# Reading a lysine-rich surface: a nanobody against a phosphatase-like domain

A phenylalanine sits among lysines on a helix of this target, a greasy aromatic ring in positively charged surroundings. A binder here has to deal with both characters at once. The target is the beta-lactamase hydrolase-like protein phosphatase-like domain-containing protein from Betaproteobacteria, and the binder is a nanobody.

Target sequence: MQITKINDLYSATGQINVDDLDQISENGFKTIICFRPQDEDKENQPKHDILKKEAKKRGLSFVSLPVIPGQVTDDNINQFSKEFSKNEQPILGYCRSGGRAKSIYQAYEQHQKN

Starting nanobody: QVQLVESGGGLVQAGGSLRLSCAASGITDSIISEAWYRQDPGKQRALVARILRDGETFYDDSVKGRFTISRDNAKNTVHLQMNSLKPEDTAVYYCNALLLRPPRIYWGQGTQVTVSS

Predicted complex (target, then binder):
Amino acid sequence: MQITKINDLYSATGQINVDDLDQISENGFKTIICFRPQDEDKENQPKHDILKKEAKKRGLSFVSLPVIPGQVTDDNINQFSKEFSKNEQPILGYCRSGGRAKSIYQAYEQHQKN
Amino acid sequence: QVQLVESGGGLVQAGGSLRLSCAASGITDSIISEAWYRQDPGKQRALVARILRDGETFYDDSVKGRFTISRDNAKNTVHLQMNSLKPEDTAVYYCNALLLRPPRIYWGQGTQVTVSS
């Protein structure tokens, strides 16, 4: 699992599995945000309800915020702003490759500057 | 530099009330949320109450109906009104603030609350 640290409060990564959750918890993350729609990859994508249940066992919050690849919307930015304010940091965002997780945060930062 | 200073802790008998205050100074950007956490010996800090920039509040189930978080934006001060205190509310209470730019959390030094039987 390769994590890209964006700042002290937010990092991005690609798809995670149940086997990654101990490391995520030990690294000090408190909240996971999933940007993948359920069943985006029917063969290789872990079930969100399983990841959520297993994250809870380790004291991690799991939040779904589906983002269509290449299409970060104003609604996505507003939802991210709410979840970032509401949930405990540091936050680990993930999608398939980490690209959406990085892009939503960059869009969020740009939106706040205006 | 940003500083958060808690006050209002102390010793109180069960059933009593305390009002905690968290005064923020050195704020140069928007605060997007503030919270009160508690820490029991040997445990990690646990959320008690949170207030967002839009005024929406969230509470741990154990304190709903007894504790109220509020914010005085003019003074950059957040309060925790603690009513109907129980011995299990005994802990060190910390405030924190999440700033917008750069996104960073600042913590106070903590204030002891002790509730006796």
């Amino acid at each position: 699992m390769q994590i890209t640290k964006i700042n002290d409060l937010y990092s991005a990564t690609g798809q995670i599995n149940v086997d990654d959750l101990d490391q995520i918890s030990e690294n000090g993350f408190k909240t996971i945000i999933c940007f993948r729609p359920q069943d985006e990859d029917k063969e290789n994508q872990p079930k969100h309800d399983i990841l959520k249940k297993e994250a809870k066992k380790r004291g991690l919050s799991f939040v779904s915020l589906p983002v269509i690849p290449g299409q970060v919307t104003d609604d996505n930015i507003n939802q991210f702003s709410k979840e970032f304010s509401k949930n405990e940091q540091p936050i680990l965002g993930y999608c398939r490759s980490g690209g959406r997780a990085k892009s939503i945060y960059q869009a969020y930062e740009q939106h706040q500057k205006n | 530099q940003v500083q958060l200073v808690e006050s209002g802790g102390g010793l109180v008998q069960a059933g009593g009330s305390l009002r905690l205050s968290c005064a923020a100074s050195g704020i140069t950007d928007s605060i997007i949320s503030e919270a009160w956490y508690r820490q029991d010996p040997g445990k990690q800090r646990a959320l008690v109450a949170r207030i967002l920039r839009d005024g929406e509040t969230f509470y741990d189930d154990s304190v709903k109906g007894r504790f109220t978080i509020s914010r005085d934006n003019a003074k950059n001060t957040v309060h925790l009104q603690m009513n109907s205190l129980k011995p299990e509310d005994t802990a060190v209470y910390y405030c924190n603030a999440l700033l917008l730019r750069p996104p960073r959390i600042y913590w106070g030094q903590g204030t002891q609350v002790t509730v006796s039987s």

Structures and outcomes alike are computed: the calls of stronger or weaker binding come from scoring predicted complexes, not from measurements. Residues are numbered sequentially along each chain, so nanobody numbers may differ from standard antibody schemes.

The phenylalanine is the target's Phe84, with Lys82, Ser85 and Lys86 close by in sequence. In the starting model, the nanobody's Ile32, in CDR1, rests against Phe84. From CDR2, Arg50 hydrogen-bonds to the backbone of Lys86, Leu52 lies against Lys82 and Ser85, Glu56 forms a salt bridge with Lys82, and Phe58 covers part of Lys86. From CDR3, Leu100 and Arg101 reach Gln112 and Lys113 on another helical stretch, while Ile105 meets Leu9 and Gln89 in loops. The framework adds Tyr37 at Glu88 and Gln44 at Lys30. Each trial below alters the best design so far, called the reference.

Trial 1. Three changes come together: threonine in place of Ile32, lysine in place of Leu52, and tyrosine in place of Asp54. Ile32 touches the target's Phe84, Leu52 touches Lys82 and Ser85, and Asp54 has no steady contact. The triple variant is expected to be a much weaker binder, so the starting design remains the reference. The model gives no trustworthy placement for the new side chains. One likely contributor is the lysine at 52, which brings positive charge towards the target's Lys82, but the trial cannot separate the three.

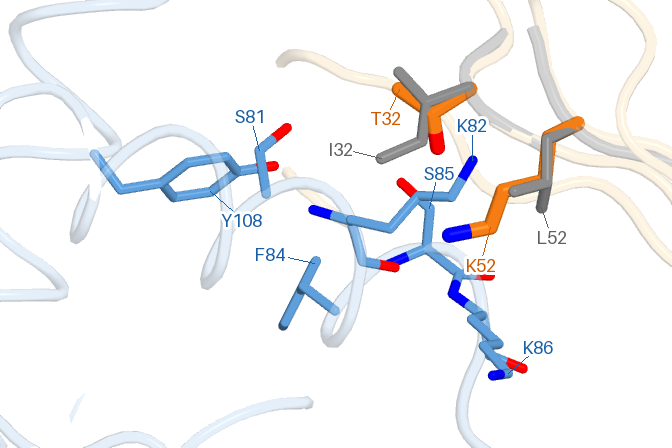
Close-up of lysine in place of Leu52 and threonine in place of Ile32, laid onto the earlier design's pose, with target residues including Lys82, Phe84 and Ser85; old side chains are gray, new ones orange and the target's residues blue. Dashes in these pictures mark polar contacts in a single prediction; the discussion ignores those that don't recur across predictions.

Trial 2. Leucine takes the place of Ile32, the CDR1 residue resting on the target's Phe84. This single change is expected to make a stronger binder, and it becomes part of the reference. Leu32 still rests on Phe84. The two side chains are equally greasy and the same size, so the gain probably reflects a better fit of leucine's shape, though the contact list alone does not show it.

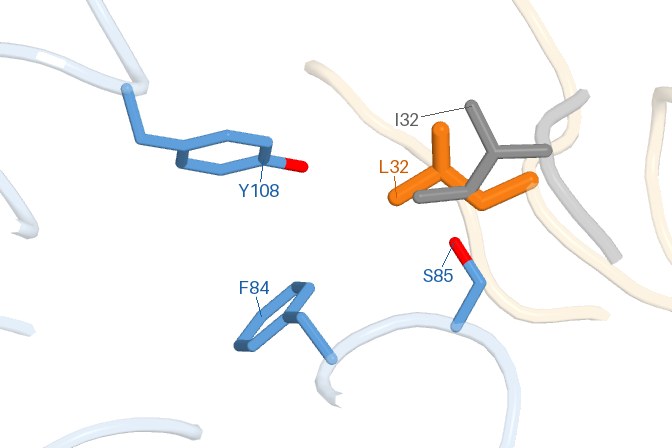
Close-up of leucine in place of Ile32, with the target's Phe84, Ser85 and Tyr108.

Trial 3. Glycine replaces Ser30 in CDR1, and phenylalanine replaces Leu100 in CDR3. Ser30 has no steady contact with the target; Leu100 lies against Gln112. The pair is expected to be a stronger binder than the reference and is carried forward. Gly30 still touches nothing steadily, while Phe100 now reaches Tyr108 and Glu109 as well as Gln112. The larger aromatic side chain plausibly helps by covering more of the helix, although the glycine's share is unknown.

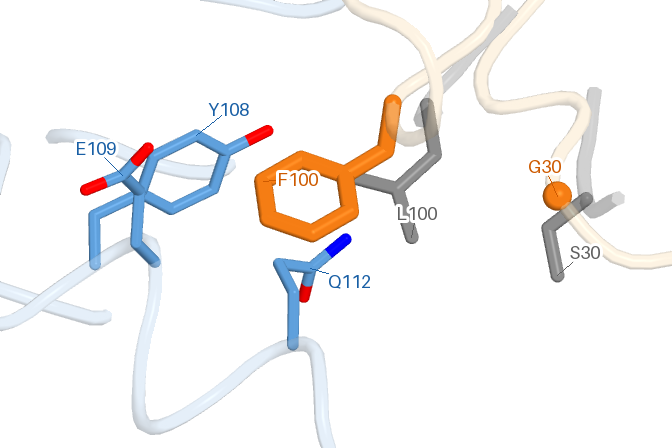
Close-up of phenylalanine in place of Leu100 and glycine in place of Ser30, with the target's Tyr108, Glu109 and Gln112.

Trial 4. Threonine stands in for Arg50, and tryptophan for Phe100. Arg50 hydrogen-bonds to the backbone of the target's Lys86 and lies against that residue; Phe100 covers Tyr108, Glu109 and Gln112. Together the changes are expected to give a much weaker binder, and the reference is kept. Neither new residue has a reliable modelled position. Threonine is too short to replace arginine's long reach, a possible reason, but the tryptophan could also matter.

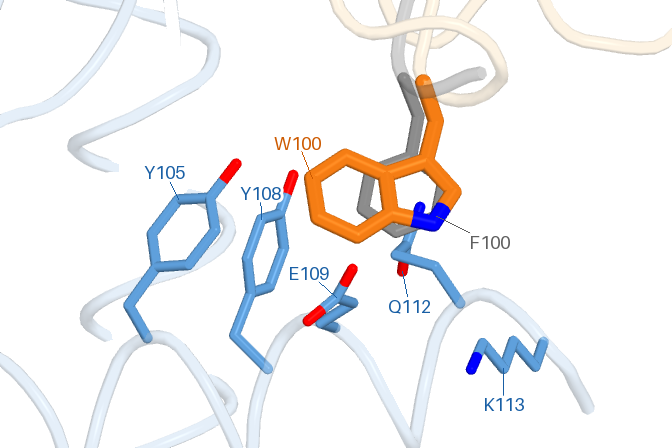
Close-up of tryptophan in place of Phe100, with the target's Tyr105, Tyr108, Glu109, Gln112 and Lys113.

Trial 5. Here tryptophan replaces Arg50 alone, at the CDR2 position that bonds to the backbone of the target's Lys86. The variant is expected to be a much weaker binder, leaving the reference unchanged. No dependable contacts can be read for Trp50. Tryptophan is large but lacks arginine's charge and most of its hydrogen-bonding capacity, which suggests that bulk alone cannot do this job.

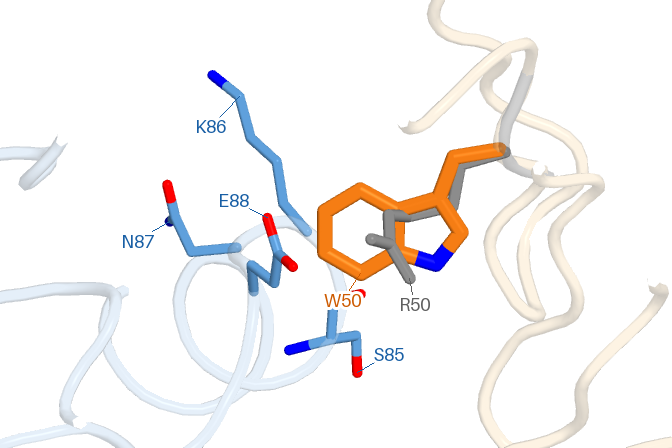
Close-up of tryptophan in place of Arg50, laid onto the earlier design's pose, with the target's Ser85, Lys86, Asn87 and Glu88.

Trial 6. Alanine replaces both Ser33 in CDR1 and Thr57 in CDR2. Ser33 hydrogen-bonds to the backbone of the target's Ser85, whereas Thr57 has no steady contact. The double variant is expected to be a stronger binder, and both alanines join the reference. Ala33 keeps only a marginal touch on Ser85, and Ala57 still makes no steady contact. Elsewhere, the framework's Leu47 gains contact with Glu88 while Gln44 loses its hydrogen bond to Lys30. These mixed contacts do not explain the gain.

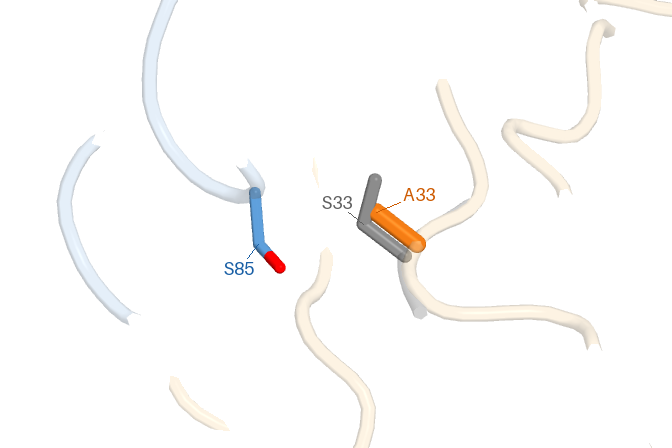
Close-up of alanine in place of Ser33, with the target's Ser85.

Trial 7. Glycine replaces Leu52 and proline replaces Phe100. In the reference, Leu52 lies against the target's Lys82, Ser85 and Lys86, and Phe100 against Tyr108, Glu109 and Gln112. The combination is expected to bind much more weakly and is not adopted. The new residues cannot be placed with confidence. Both changes shrink a greasy side chain that had been covering the target, a likely cost, though not one that can be divided between them.

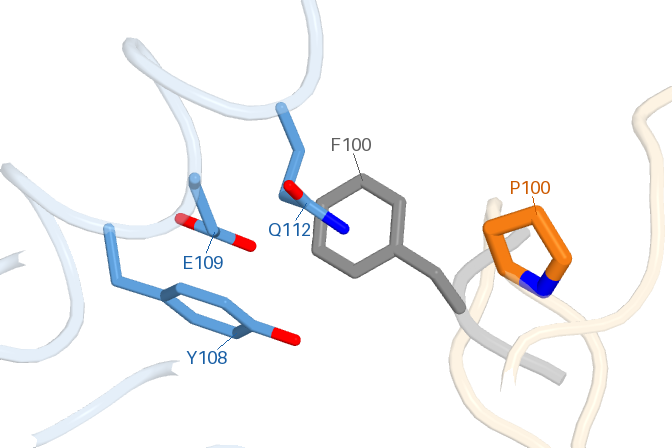
Close-up of proline in place of Phe100, laid onto the earlier design's pose, with the target's Tyr108, Glu109 and Gln112.

Trial 8. Aspartate replaces Leu52, proline replaces Phe58, and lysine replaces Phe100. Leu52 and Phe100 have the contacts just described, and Phe58 covers part of the target's Lys86. The triple variant is expected to be a much weaker binder; the reference stands. Its interface is not modelled reliably. An aspartate near Lys82 might look attractive by charge, yet all three changes remove greasy surface, which may outweigh that.

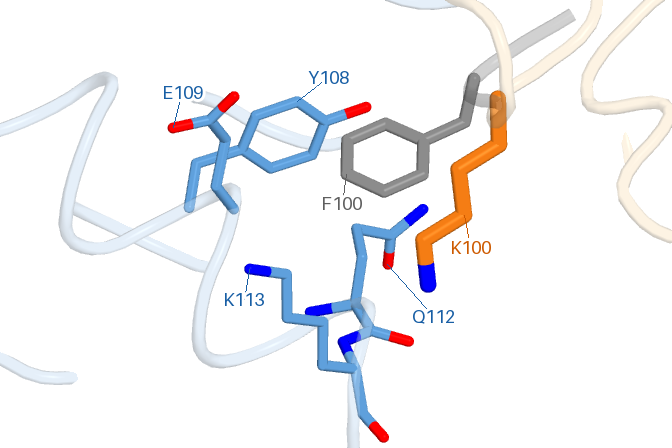
Close-up of lysine in place of Phe100, laid onto the earlier design's pose, with the target's Tyr108, Glu109, Gln112 and Lys113.

Trial 9. Two CDR3 changes are made: asparagine in place of Leu99 and threonine in place of Ile105. Leu99 only grazes the target's Leu9, while Ile105 rests on it more firmly. The variant is expected to bind about as well as the reference, which is retained. Asn99 still grazes Leu9, Thr105 has light contact with Leu9 and Gln89, and neighbouring Leu98 gains contact with Ser85. That gain may offset the weaker touch at 105.

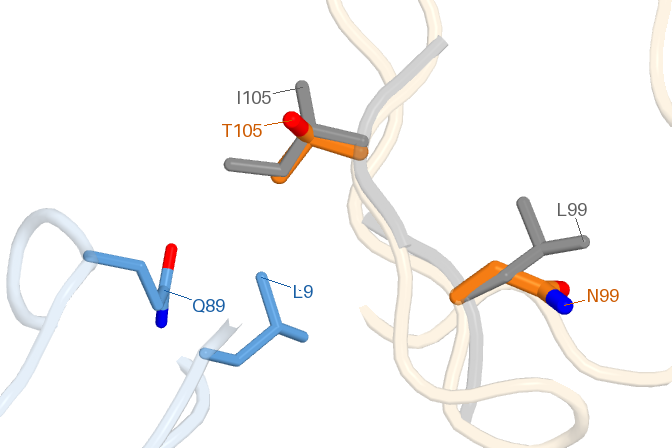
Close-up of threonine in place of Ile105 and asparagine in place of Leu99, with the target's Leu9 and Gln89.

Trial 10. Leucine replaces Arg50, and threonine replaces Pro103. Arg50 holds the backbone of the target's Lys86; Pro103, in CDR3, lies against Asn7 and Leu9. This pair is expected to be a much weaker binder, so neither change is kept. Both new residues lack a credible modelled placement. Leucine cannot form arginine's side-chain hydrogen bond, a probable part of the loss, while the effect of Thr103 remains unresolved.

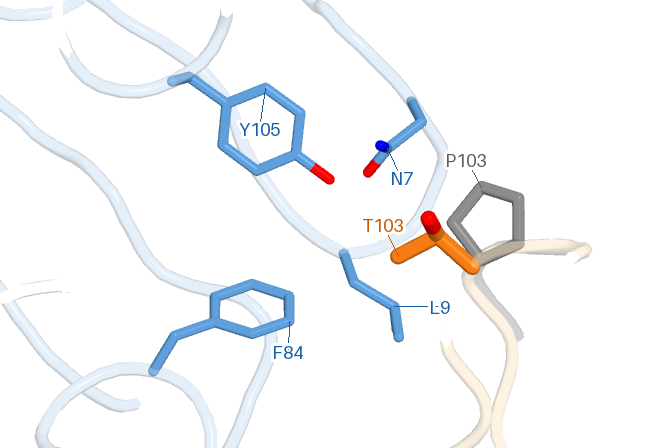
Close-up of threonine in place of Pro103, with the target's Asn7, Leu9, Phe84 and Tyr105.

Trial 11. Phenylalanine replaces Leu32, the residue against the target's Phe84. Alone, this change is expected to make a much weaker binder, and Leu32 stays in the reference. The model cannot settle where Phe32 goes. Phenylalanine is greasy too, so its larger, rigid ring probably suits the available space less well than leucine.

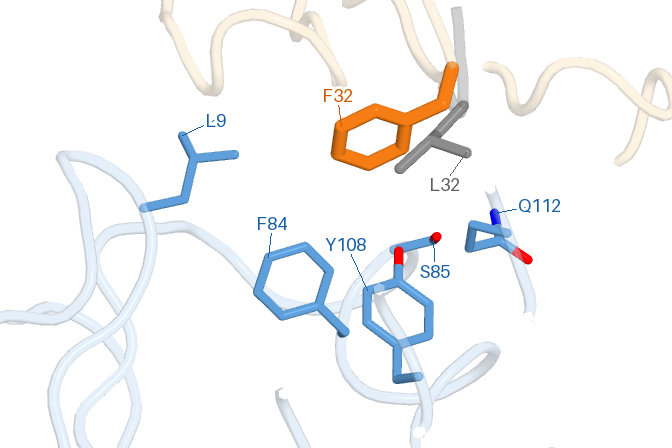
Close-up of phenylalanine in place of Leu32, with the target's Leu9, Phe84, Ser85, Tyr108 and Gln112.

Trial 12. Tyrosine replaces Glu56, whose negative charge pairs with the target's Lys82 in a salt bridge. The result is expected to be a much weaker binder, and the glutamate is retained. Tyr56 makes no steady contact. Arg50 also loses its hydrogen bond to the backbone of Lys86, and Leu52 its contact with Lys82. Tyrosine is normally uncharged, so loss of the charge pairing is the likeliest cause.

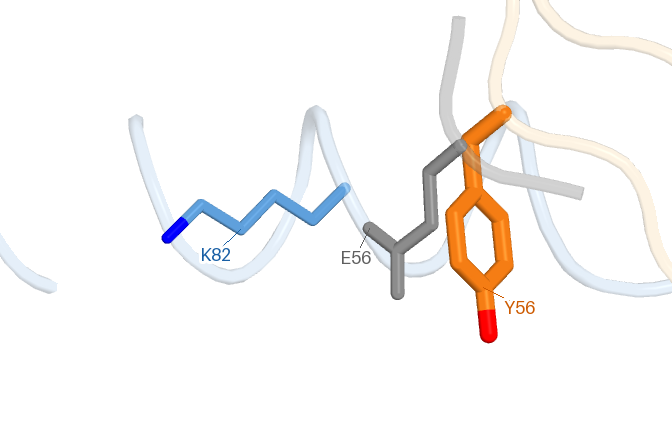
Close-up of tyrosine in place of Glu56, with the target's Lys82.

Trial 13. Serine replaces Asp29 in CDR1, while CDR3 receives asparagine in place of Leu99 and glutamine in place of Ile105. Asp29 has no steady contact, Leu99 grazes the target's Leu9, and Ile105 rests on Leu9. The triple variant is expected to be a stronger binder and becomes the reference. Ser29 remains without steady contact; Asn99 grazes Leu9, and Gln105 lightly touches Leu9 and Gln89. Leu98 gains contact with Leu9 and Ser85, which may help, but the trial does not show which change matters.

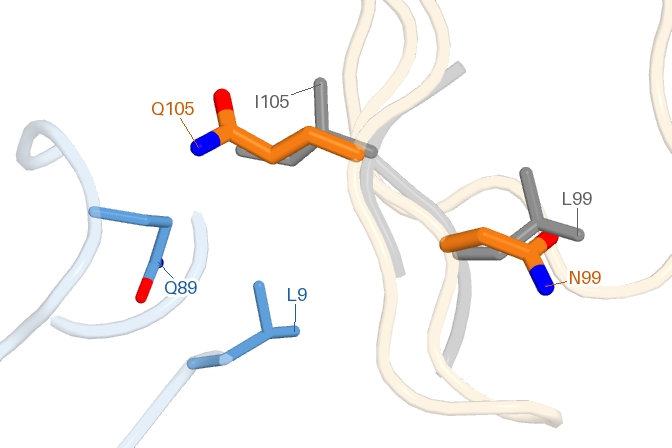
Close-up of glutamine in place of Ile105 and asparagine in place of Leu99, with the target's Leu9 and Gln89.

Trial 14. Valine replaces Leu52 and glutamine replaces Leu98. Leu52 touches the target's Lys82 and Ser85; Leu98 lies against Leu9, Ser85 and Gln89. The pair is expected to be a much weaker binder, and the reference holds. Neither replacement has a dependable pose. Valine is smaller than leucine and glutamine is polar, so reduced greasy contact is a reasonable suspicion, with the blame shared.

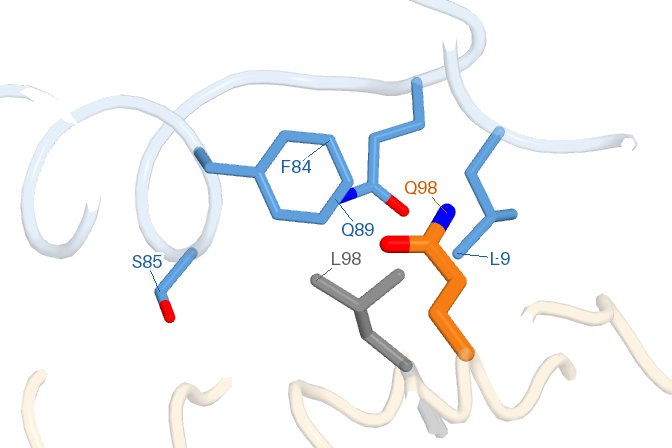
Close-up of glutamine in place of Leu98, with the target's Leu9, Phe84, Ser85 and Gln89.

Trial 15. Methionine replaces Phe100, and phenylalanine replaces Arg104. Phe100 covers the target's Tyr108, Glu109 and Gln112, while Arg104 only brushes Leu9. The double variant is expected to be a much weaker binder and is set aside. Met100 keeps only Gln112. Phe104 gains Asn7, Asp8 and Leu9, but Tyr37 loses Glu88, Leu98 loses Ser85 and Pro103 loses Asn7. The new contacts apparently do not repay those losses.

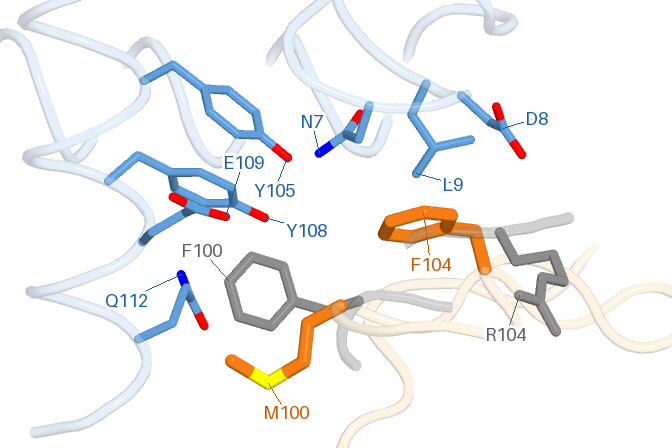
Close-up of methionine in place of Phe100 and phenylalanine in place of Arg104, with target residues including Asn7, Asp8, Leu9, Tyr108 and Gln112.

Trial 16. Tryptophan replaces Phe100 on its own, at the CDR3 position covering the target's Tyr108, Glu109 and Gln112. It is expected to bind about as well as the reference, which is not replaced. Trp100 touches Gln112 and Lys113 instead. Another large aromatic seems able to serve here, trading one set of contacts for another.

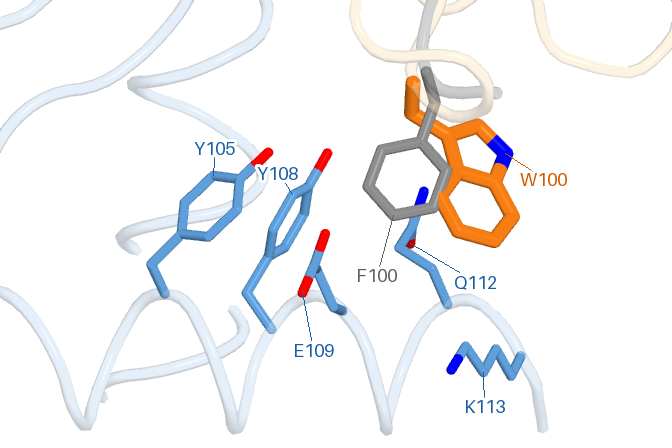
Close-up of tryptophan in place of Phe100, with the target's Tyr105, Tyr108, Glu109, Gln112 and Lys113.

The best design overall is the one reached in trial 13, expected to be a much stronger binder than the starting nanobody. It carries Ser29, Gly30, Leu32, Ala33, Ala57, Asn99, Phe100 and Gln105.

Final nanobody: QVQLVESGGGLVQAGGSLRLSCAASGITSGILAEAWYRQDPGKQRALVARILRDGEAFYDDSVKGRFTISRDNAKNTVHLQMNSLKPEDTAVYYCNALNFRPPRQYWGQGTQVTVSS

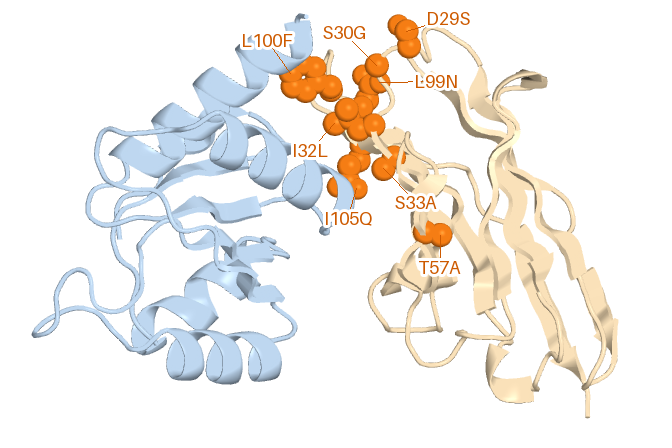
The whole final complex, with the target in pale blue, the nanobody in pale orange, and the side chains that differ from the start as orange spheres.

What this target wants, as far as the predictions show, is greasy contact framed by well-placed charge. They favor leucine at 32 against the target's Phe84, over both isoleucine and the bulkier phenylalanine. They favor arginine at 50, where tryptophan alone fails and threonine and leucine fail in company, and glutamate at 56 to pair with Lys82. At 100, a large aromatic suits the helix bearing Tyr108 and Gln112: phenylalanine and tryptophan are predicted to be nearly interchangeable, while proline, lysine and methionine appear only in losing combinations.

Other lessons are less certain. Leu52, Phe58, Leu98 and Pro103 all touch the target in the final model, and every variant replacing one of them is predicted to be much weaker, but always alongside other changes. Keeping them is the cautious choice. The edge of CDR3 looks more forgiving: polar residues at 99 and 105 are tolerated in the combinations tried. Alanine at 33 is also accepted alongside Ala57, despite the lost hydrogen bond. The predictions advise against giving up the charges at 50 and 56, crowding Phe84, or trimming the greasy side chains at the center of the interface.